The surface this nanobody covered on its target, a DUF2249 domain-containing protein from Thermoprotei, consisted of one face of a helix, a neighbouring strand and part of a loop near the C-terminus. Leucine, valine and glycine lay in the middle, with charged residues around the rim.

Target sequence: MTKYRLRVKSAKDLEDKLLVLRGGLKKDDRLEVILSNFYDLPKIPRILIKLGFSLIRAHELPNGDVVMEIVFRFPPRKV

Starting nanobody: QVQLVESGGGLVQAGDSLRLSCAASGLTFSDYVMGWFRQAPGREREFVASINSAGNPTYGTDSVKGRFAISRDNAKNTMYLQMNSLKPEDTAVYYCAAVNLRRSGEPQLYWGQGTQVTVSS

Modelled complex:
């Protein structure tokens, strides 16, 4: 079940929002992300891996937005 | 309306310490994950640290983790960033951010206006 939905304008917007949100996420929390900048899509996999998320699926809407389902798999390690 | 106001920035010398504050209003502060970002001239905004509602911190880079400490005082609706052993590379505008994850849905992310930190060598 998707717990949160995020609307983001760019790969950078996504990264910044996930960096804050992940402090309150638990392992296996599911998010739906709606990206309005299709041209940033190639940047997304690296951001997700870096921040501990897995991409489950993605598809393009008729209006050009990209919908992604992501799961928080690897919380930051306690050091 | 939710408002986040940073303070405590200034001009300091390398090796000095500063403590930044982020005062929050218009929200139930204890429900929020709080965070700090910074943006140096000509660079993209960079994650510094966050602290969740339980008080558990997460830091962006190893160099920040050893020198900076994030904290919160829920009674004062305020988050802090203690910055020690400051370097010229820490020069930036520092922004606070907040998001409520207590309930599922479409959480709103709020941003402050920023406070300038300048570290001279």
């Amino acid at each position: 079940m998707t717990k949160y939905r995020l609307r983001v304008k760019s790969a950078k917007d996504l990264e910044d929002k996930l960096l804050v949100l992940r402090g309150g996420l638990k392992k296996d929390d599911r998010l739906e992300v709606i990206l309005s900048n299709f041209y940033d899509l190639p940047k997304i996999p690296r951001i997700l891996i870096k921040l501990g998320f897995s991409l489950i699926r993605a598809h393009e809407l008729p209006n050009g937005d990209v919908v992604m389902e992501i799961v928080f798999r690897f919380p930051p390690r306690k050091v | 309306q939710v408002q986040l106001v940073e303070s405590g920035g200034g001009l300091v010398q390398a090796g000095d310490s500063l403590r930044l504050s982020c005062a929050a209003s218009g929200l139930t502060f204890s429900d929020y994950v709080m965070g700090w970002f910074r943006q140096a001239p000509g660079r993209e905004r960079e994650f510094v640290a966050s602290i969740n509602s339980a008080g558990n911190p997460t830091y962006g880079t190893d160099s920040v983790k050893g020198r900076f400490a994030i904290s919160r005082d829920n009674a004062k609706n305020t988050m802090y960033l203690q910055m020690n052993s400051l370097k010229p590379e820490d020069t930036a505008v520092y922004y606070c951010a907040a998001v409520n994850l207590r309930r599922s849905g479409e959480p709103q992310l709020y941003w402050g206006q920023g406070t300038q930190v300048t570290v001279s060598s």

The structures and outcomes described here are computed predictions, plausible but never measured. Residues are numbered sequentially along each chain, without an antibody numbering scheme. Every edit was made to the binder, each time on the best design so far, called the working design.

The first edit was V99→I in CDR3, where the valine rested against L21 of the target helix. The variant showed much poorer predicted binding and was set aside. It had no reliable pose to inspect, though isoleucine's extra carbon may have crowded a close fit.

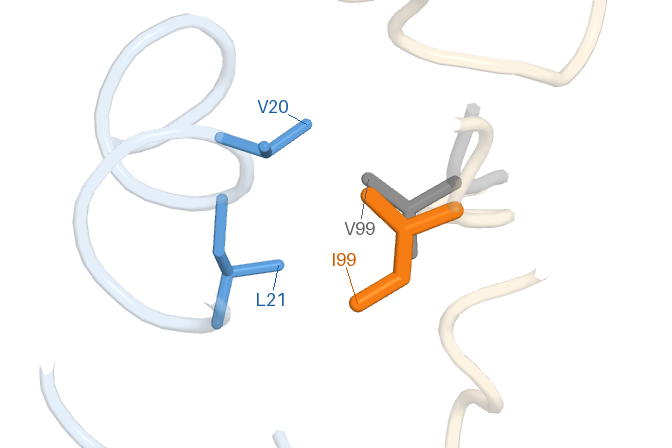
V99→I beside target V20 and L21, with the old side chain in gray, the new one in orange and target residues in blue. The close-ups each come from a single predicted structure, whose polar contacts are dashed; the text goes by what most predictions agree on, which may be fewer bonds.

T58→I changed a CDR2 threonine that leaned on P76 in the target loop. For predicted binding, the edit was beneficial, and it entered the working design. Isoleucine met the same proline, whose nonpolar ring probably suited a hydrocarbon neighbour better than one carrying a hydroxyl.

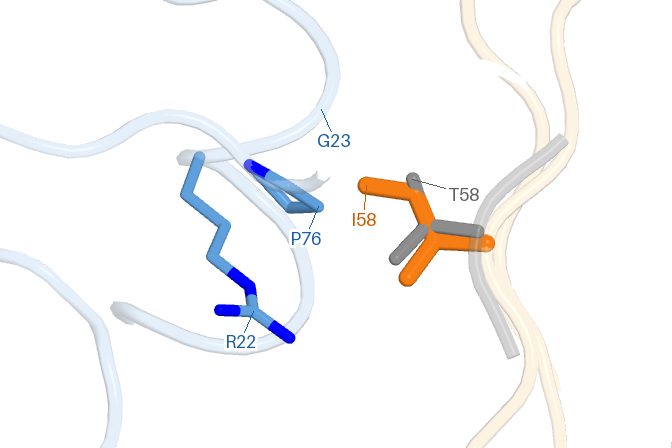
T58→I with target R22, G23 and P76.

S50→R replaced a small CDR2 residue that only grazed target L19. Modelled binding dropped sharply, so serine stayed. No dependable pose emerged, perhaps because a long, charged arginine could not be accommodated against this hydrophobic part of the helix.

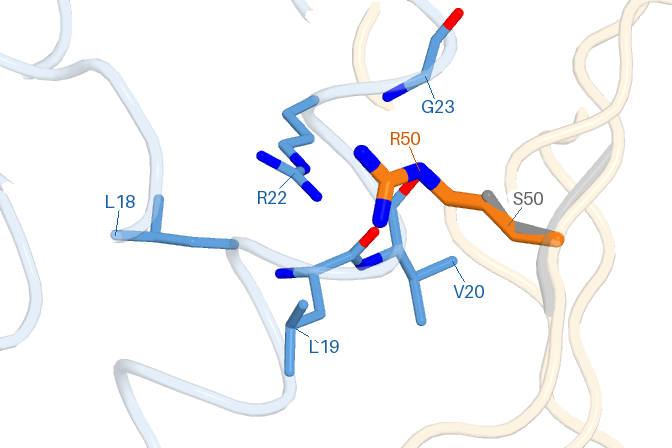
S50→R laid onto the earlier design's pose, near target L19, V20 and R22.

N52→G removed the CDR2 side chain that hydrogen-bonded to the backbone of target G23. This variant was predicted to bind more poorly and was not kept. Glycine hardly reached G23, and binder W111 lost contact with target D16, although binder I58 picked up target R22. The missing hydrogen bond was the likely cost.

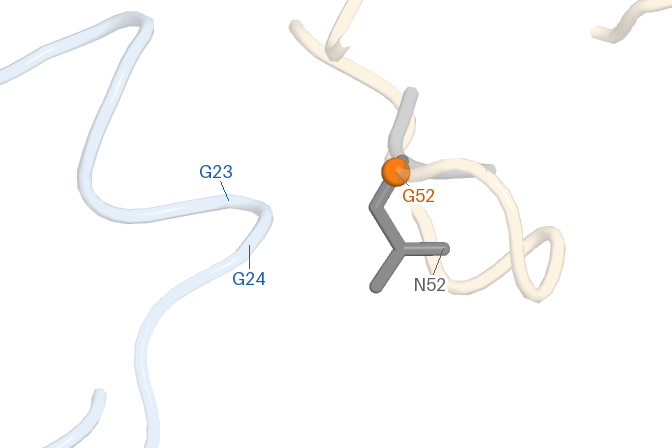
N52→G next to target G23 and G24.

N52→Y + E106→S altered that same asparagine along with a CDR3 glutamate that formed salt bridges to target R5 and R7. The pair was very harmful to computed binding and was discarded. Tyrosine lay against target L21 and G24 and hydrogen-bonded to their backbones, while serine touched R7 but could form no salt bridge. Binder G105 also lost its backbone bond to target R5. A looser hold on the strand may have outweighed the new helix contacts, but neither edit can be blamed alone.

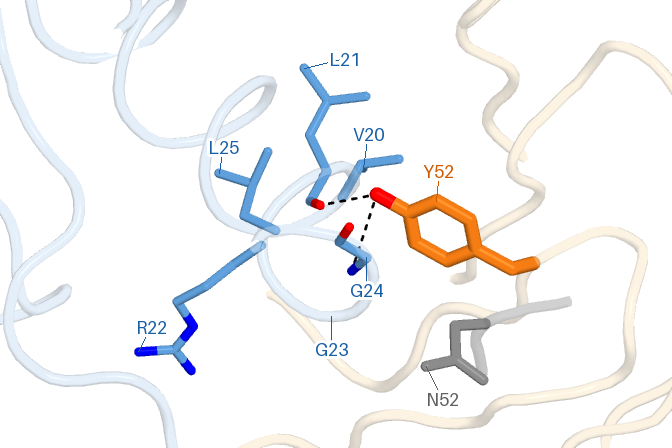
N52→Y among target residues V20 to L25.

V33→T put a hydroxyl in place of a methyl on a CDR1 valine that sat against target V20 and G23. Expected binding fell steeply, and valine was retained. The variant could not be placed with confidence. Since threonine is nearly the same shape as valine, polarity was the probable problem.

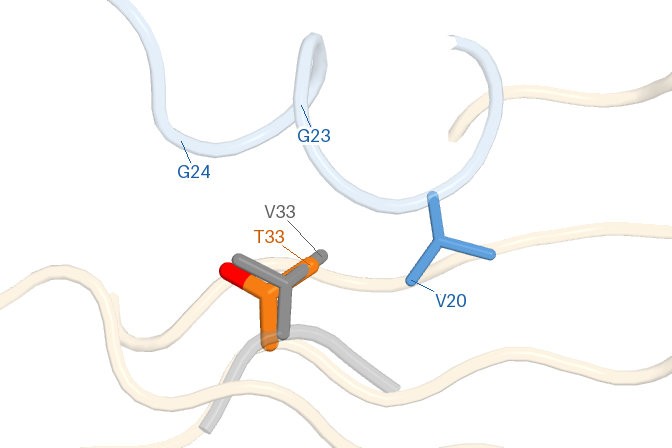
V33→T with target V20, G23 and G24.

V33→S brought a smaller side chain to the same contact with target V20 and G23. The variant showed far weaker predicted binding and was dropped. Its pose was also uncertain, and serine presumably offered too little nonpolar surface to cover the helix.

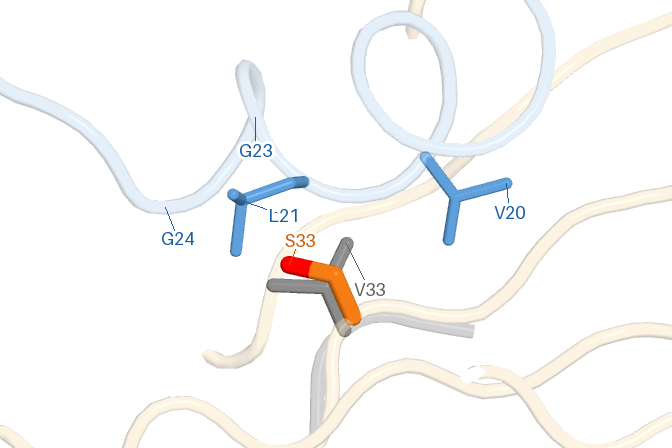
V33→S with target V20, L21, G23 and G24.

S104→G trimmed a CDR3 serine that lightly brushed K3 and Y4 at the start of the target strand. The edit benefited modelled binding and joined T58→I in the working design. Glycine's contacts were just as faint, so they did not explain the gain. It may have let the loop turn more comfortably beside the strand.

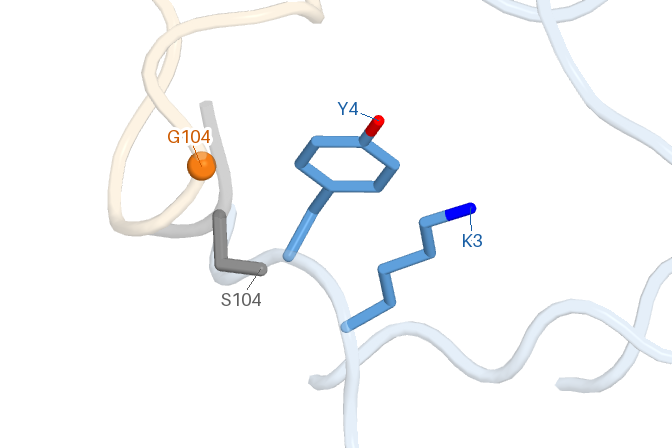
S104→G near target K3 and Y4.

V33→K + V99→Y replaced two valines on the target helix, the first touching V20 and G23, the second now touching V20 and L21. Predicted binding plunged, and neither edit was kept. There was no trustworthy pose. Buried charge, excess bulk or both could have been responsible.

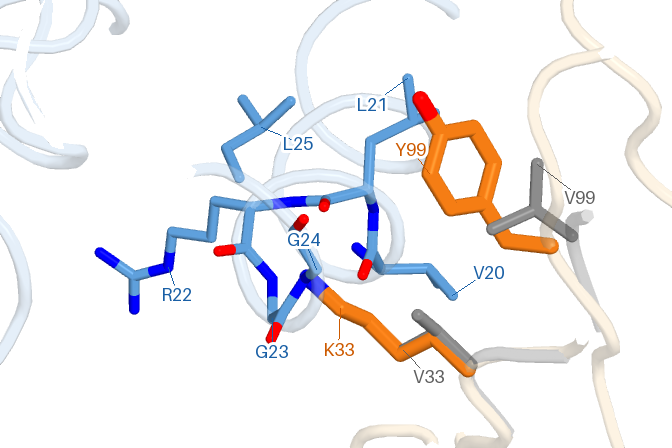
V33→K + V99→Y laid onto the earlier design's pose, with target V20 to L25.

I58→L + G104→P changed the isoleucine on target P76 and the glycine that skimmed target K3 and Y4. The variant showed better computed binding and became the working design. Leucine stayed on P76 and proline settled against K3, while binder F37 and V99 lost contact with target L19 and V20, respectively. Proline, like glycine, often suits turns, and leucine may have fitted P76 more neatly, but their contributions could not be separated.

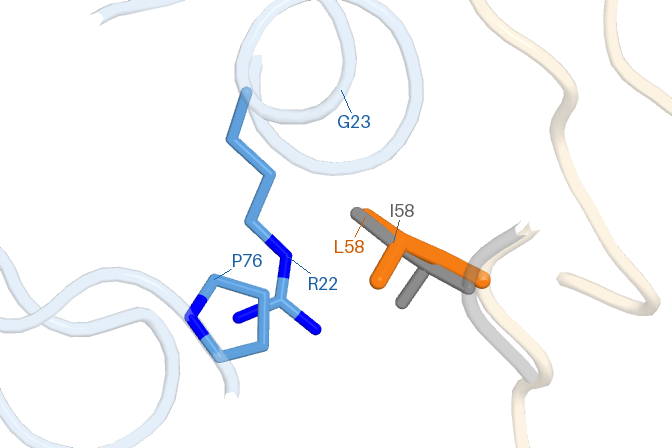
I58→L with target R22, G23 and P76.

V33→S was tried on this updated design, in which the valine contacted target V20. It was severely harmful to predicted binding and was rejected. Again no convincing pose appeared, which fitted a need for a small hydrophobic residue here.

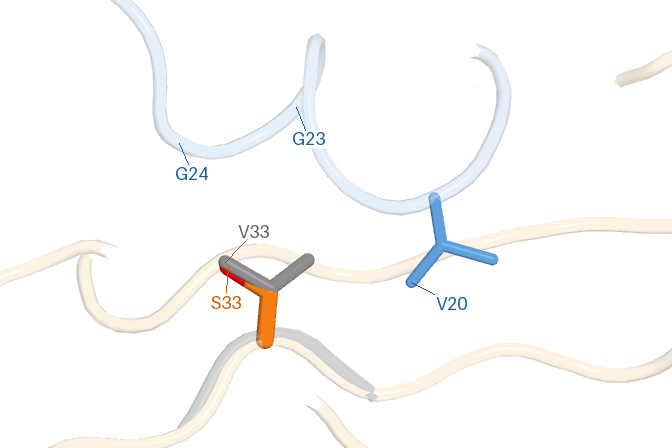
V33→S laid onto the earlier design's pose, beside target V20, G23 and G24.

V99→I was also revisited, with the valine lying against target L21. Expected binding dropped a long way, so valine remained. This time there was a pose: isoleucine touched target V20 and L21, and binder F37 and L109 gained helix contacts, but binder P104 came away from target K3. The added bulk possibly nudged CDR3 out of its best position, despite the extra contacts.

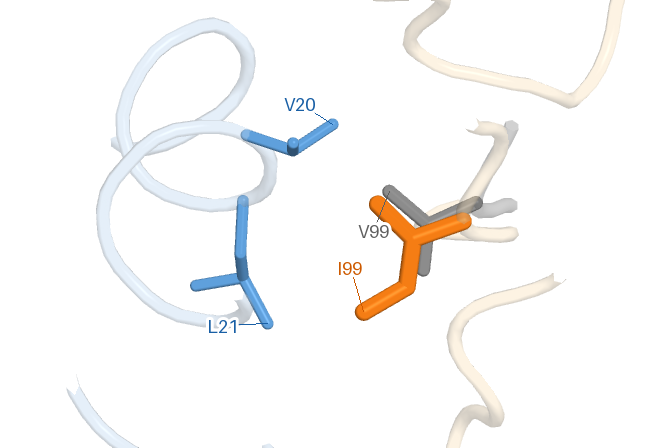
V99→I against target V20 and L21.

L101→N changed a CDR3 leucine that nestled among target Y4, L21 and G24 and hydrogen-bonded to Y4 through its backbone. The variant showed much poorer modelled binding and was set aside. Asparagine kept that bond and added another to the G24 backbone, but no longer packed against Y4 or L21. The new polar contact apparently could not replace a hydrophobic bridge between strand and helix.

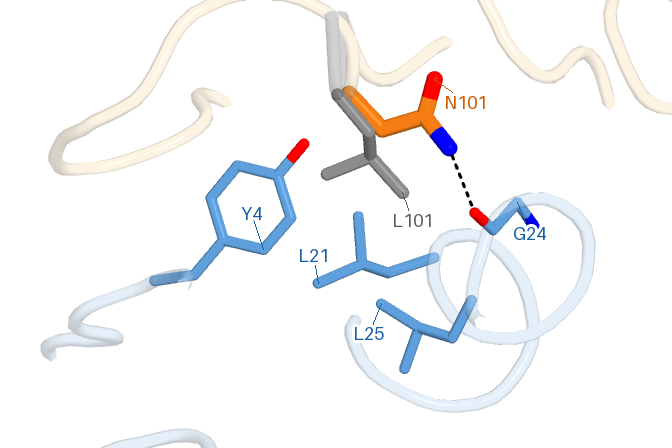
L101→N with target Y4, L21, G24 and L25.

R103→K exchanged one positive residue for another at a CDR3 position in only glancing contact with target Y4. For predicted binding, the edit was essentially inconsequential, and arginine stayed. Lysine was equally peripheral, so the swap probably changed little that the target could sense.

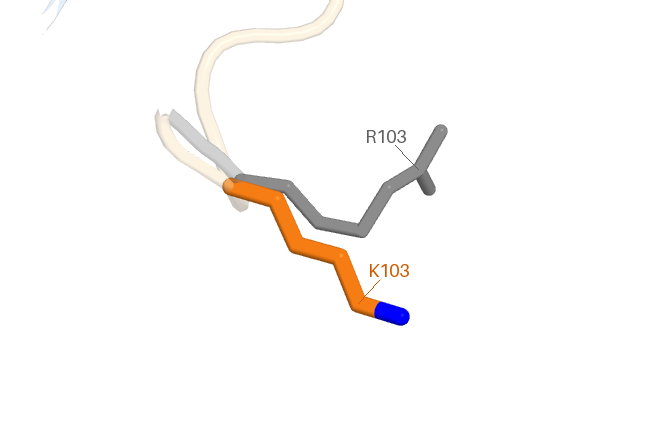
R103→K, with no target residue close enough to be drawn.

P107→N replaced a CDR3 proline seated on target Y4 and L6. Computed binding fell heavily, and proline was kept. Asparagine touched Y4 but not L6, binder E106 lost its salt bridge to target R5, and binder P104 left target K3. The proline ring likely provided both nonpolar contact and the stiffness to align its neighbours.

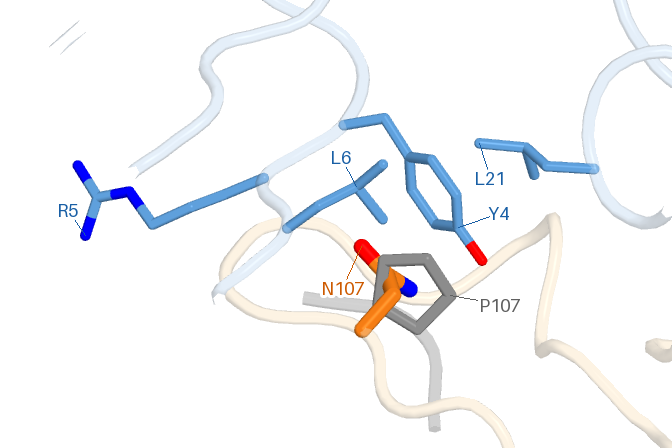
P107→N with target Y4, R5, L6 and L21.

L101→N + R103→K combined edits to the leucine on target Y4, L21 and G24 and the arginine at the fringe of Y4. This variant showed far poorer predicted binding and was not adopted. Asparagine again traded packing on Y4 and L21 for a bond to G24, while lysine stayed marginal. Given the two single edits, losing leucine was the likely cause.

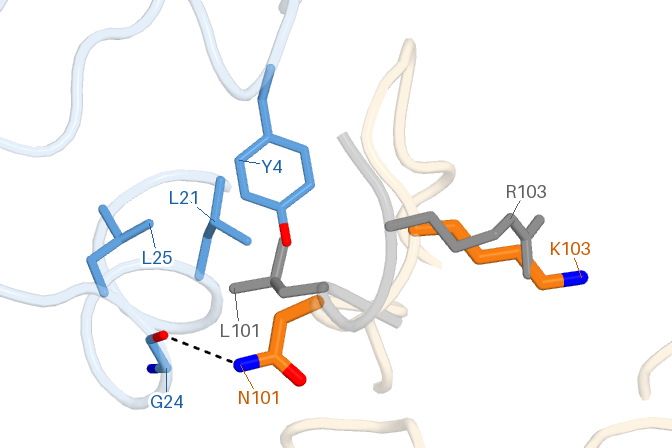
L101→N + R103→K with target Y4, L21, G24 and L25.

The best design overall carried T58→L + S104→P relative to the starting nanobody, and its predicted binding was far better.

Final sequence: QVQLVESGGGLVQAGDSLRLSCAASGLTFSDYVMGWFRQAPGREREFVASINSAGNPLYGTDSVKGRFAISRDNAKNTMYLQMNSLKPEDTAVYYCAAVNLRRPGEPQLYWGQGTQVTVSS

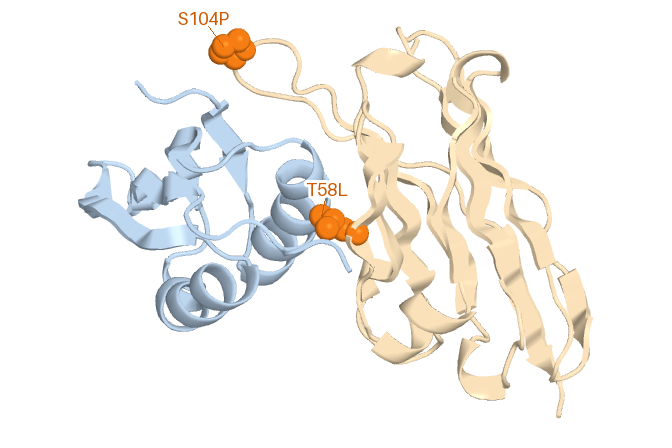
The final complex, with the target in pale blue, the binder in pale orange and the side chains changed by T58→L + S104→P as orange spheres.

Against this target, the predictions favored a close hydrophobic fit over the helix, with valines at binder positions 33 and 99 and a leucine at 101 reaching across to the strand. Along that strand, they favored a CDR3 with backbone pairing at G105, an acidic E106 facing target R5 and R7, and a proline at 107. Binder N52 supplied a useful hydrogen bond to the helix end. Binder F37, F47 and L109 also covered the helix, and R45 paired with target D16, though these were never varied.

The predicted gains came at the edges, from designs with isoleucine or leucine at binder position 58 against target P76, and glycine or proline at 104. The edits to avoid were those that brought polarity to positions 33, 101 or 107, extra bulk to 99, or a long, charged side chain to 50.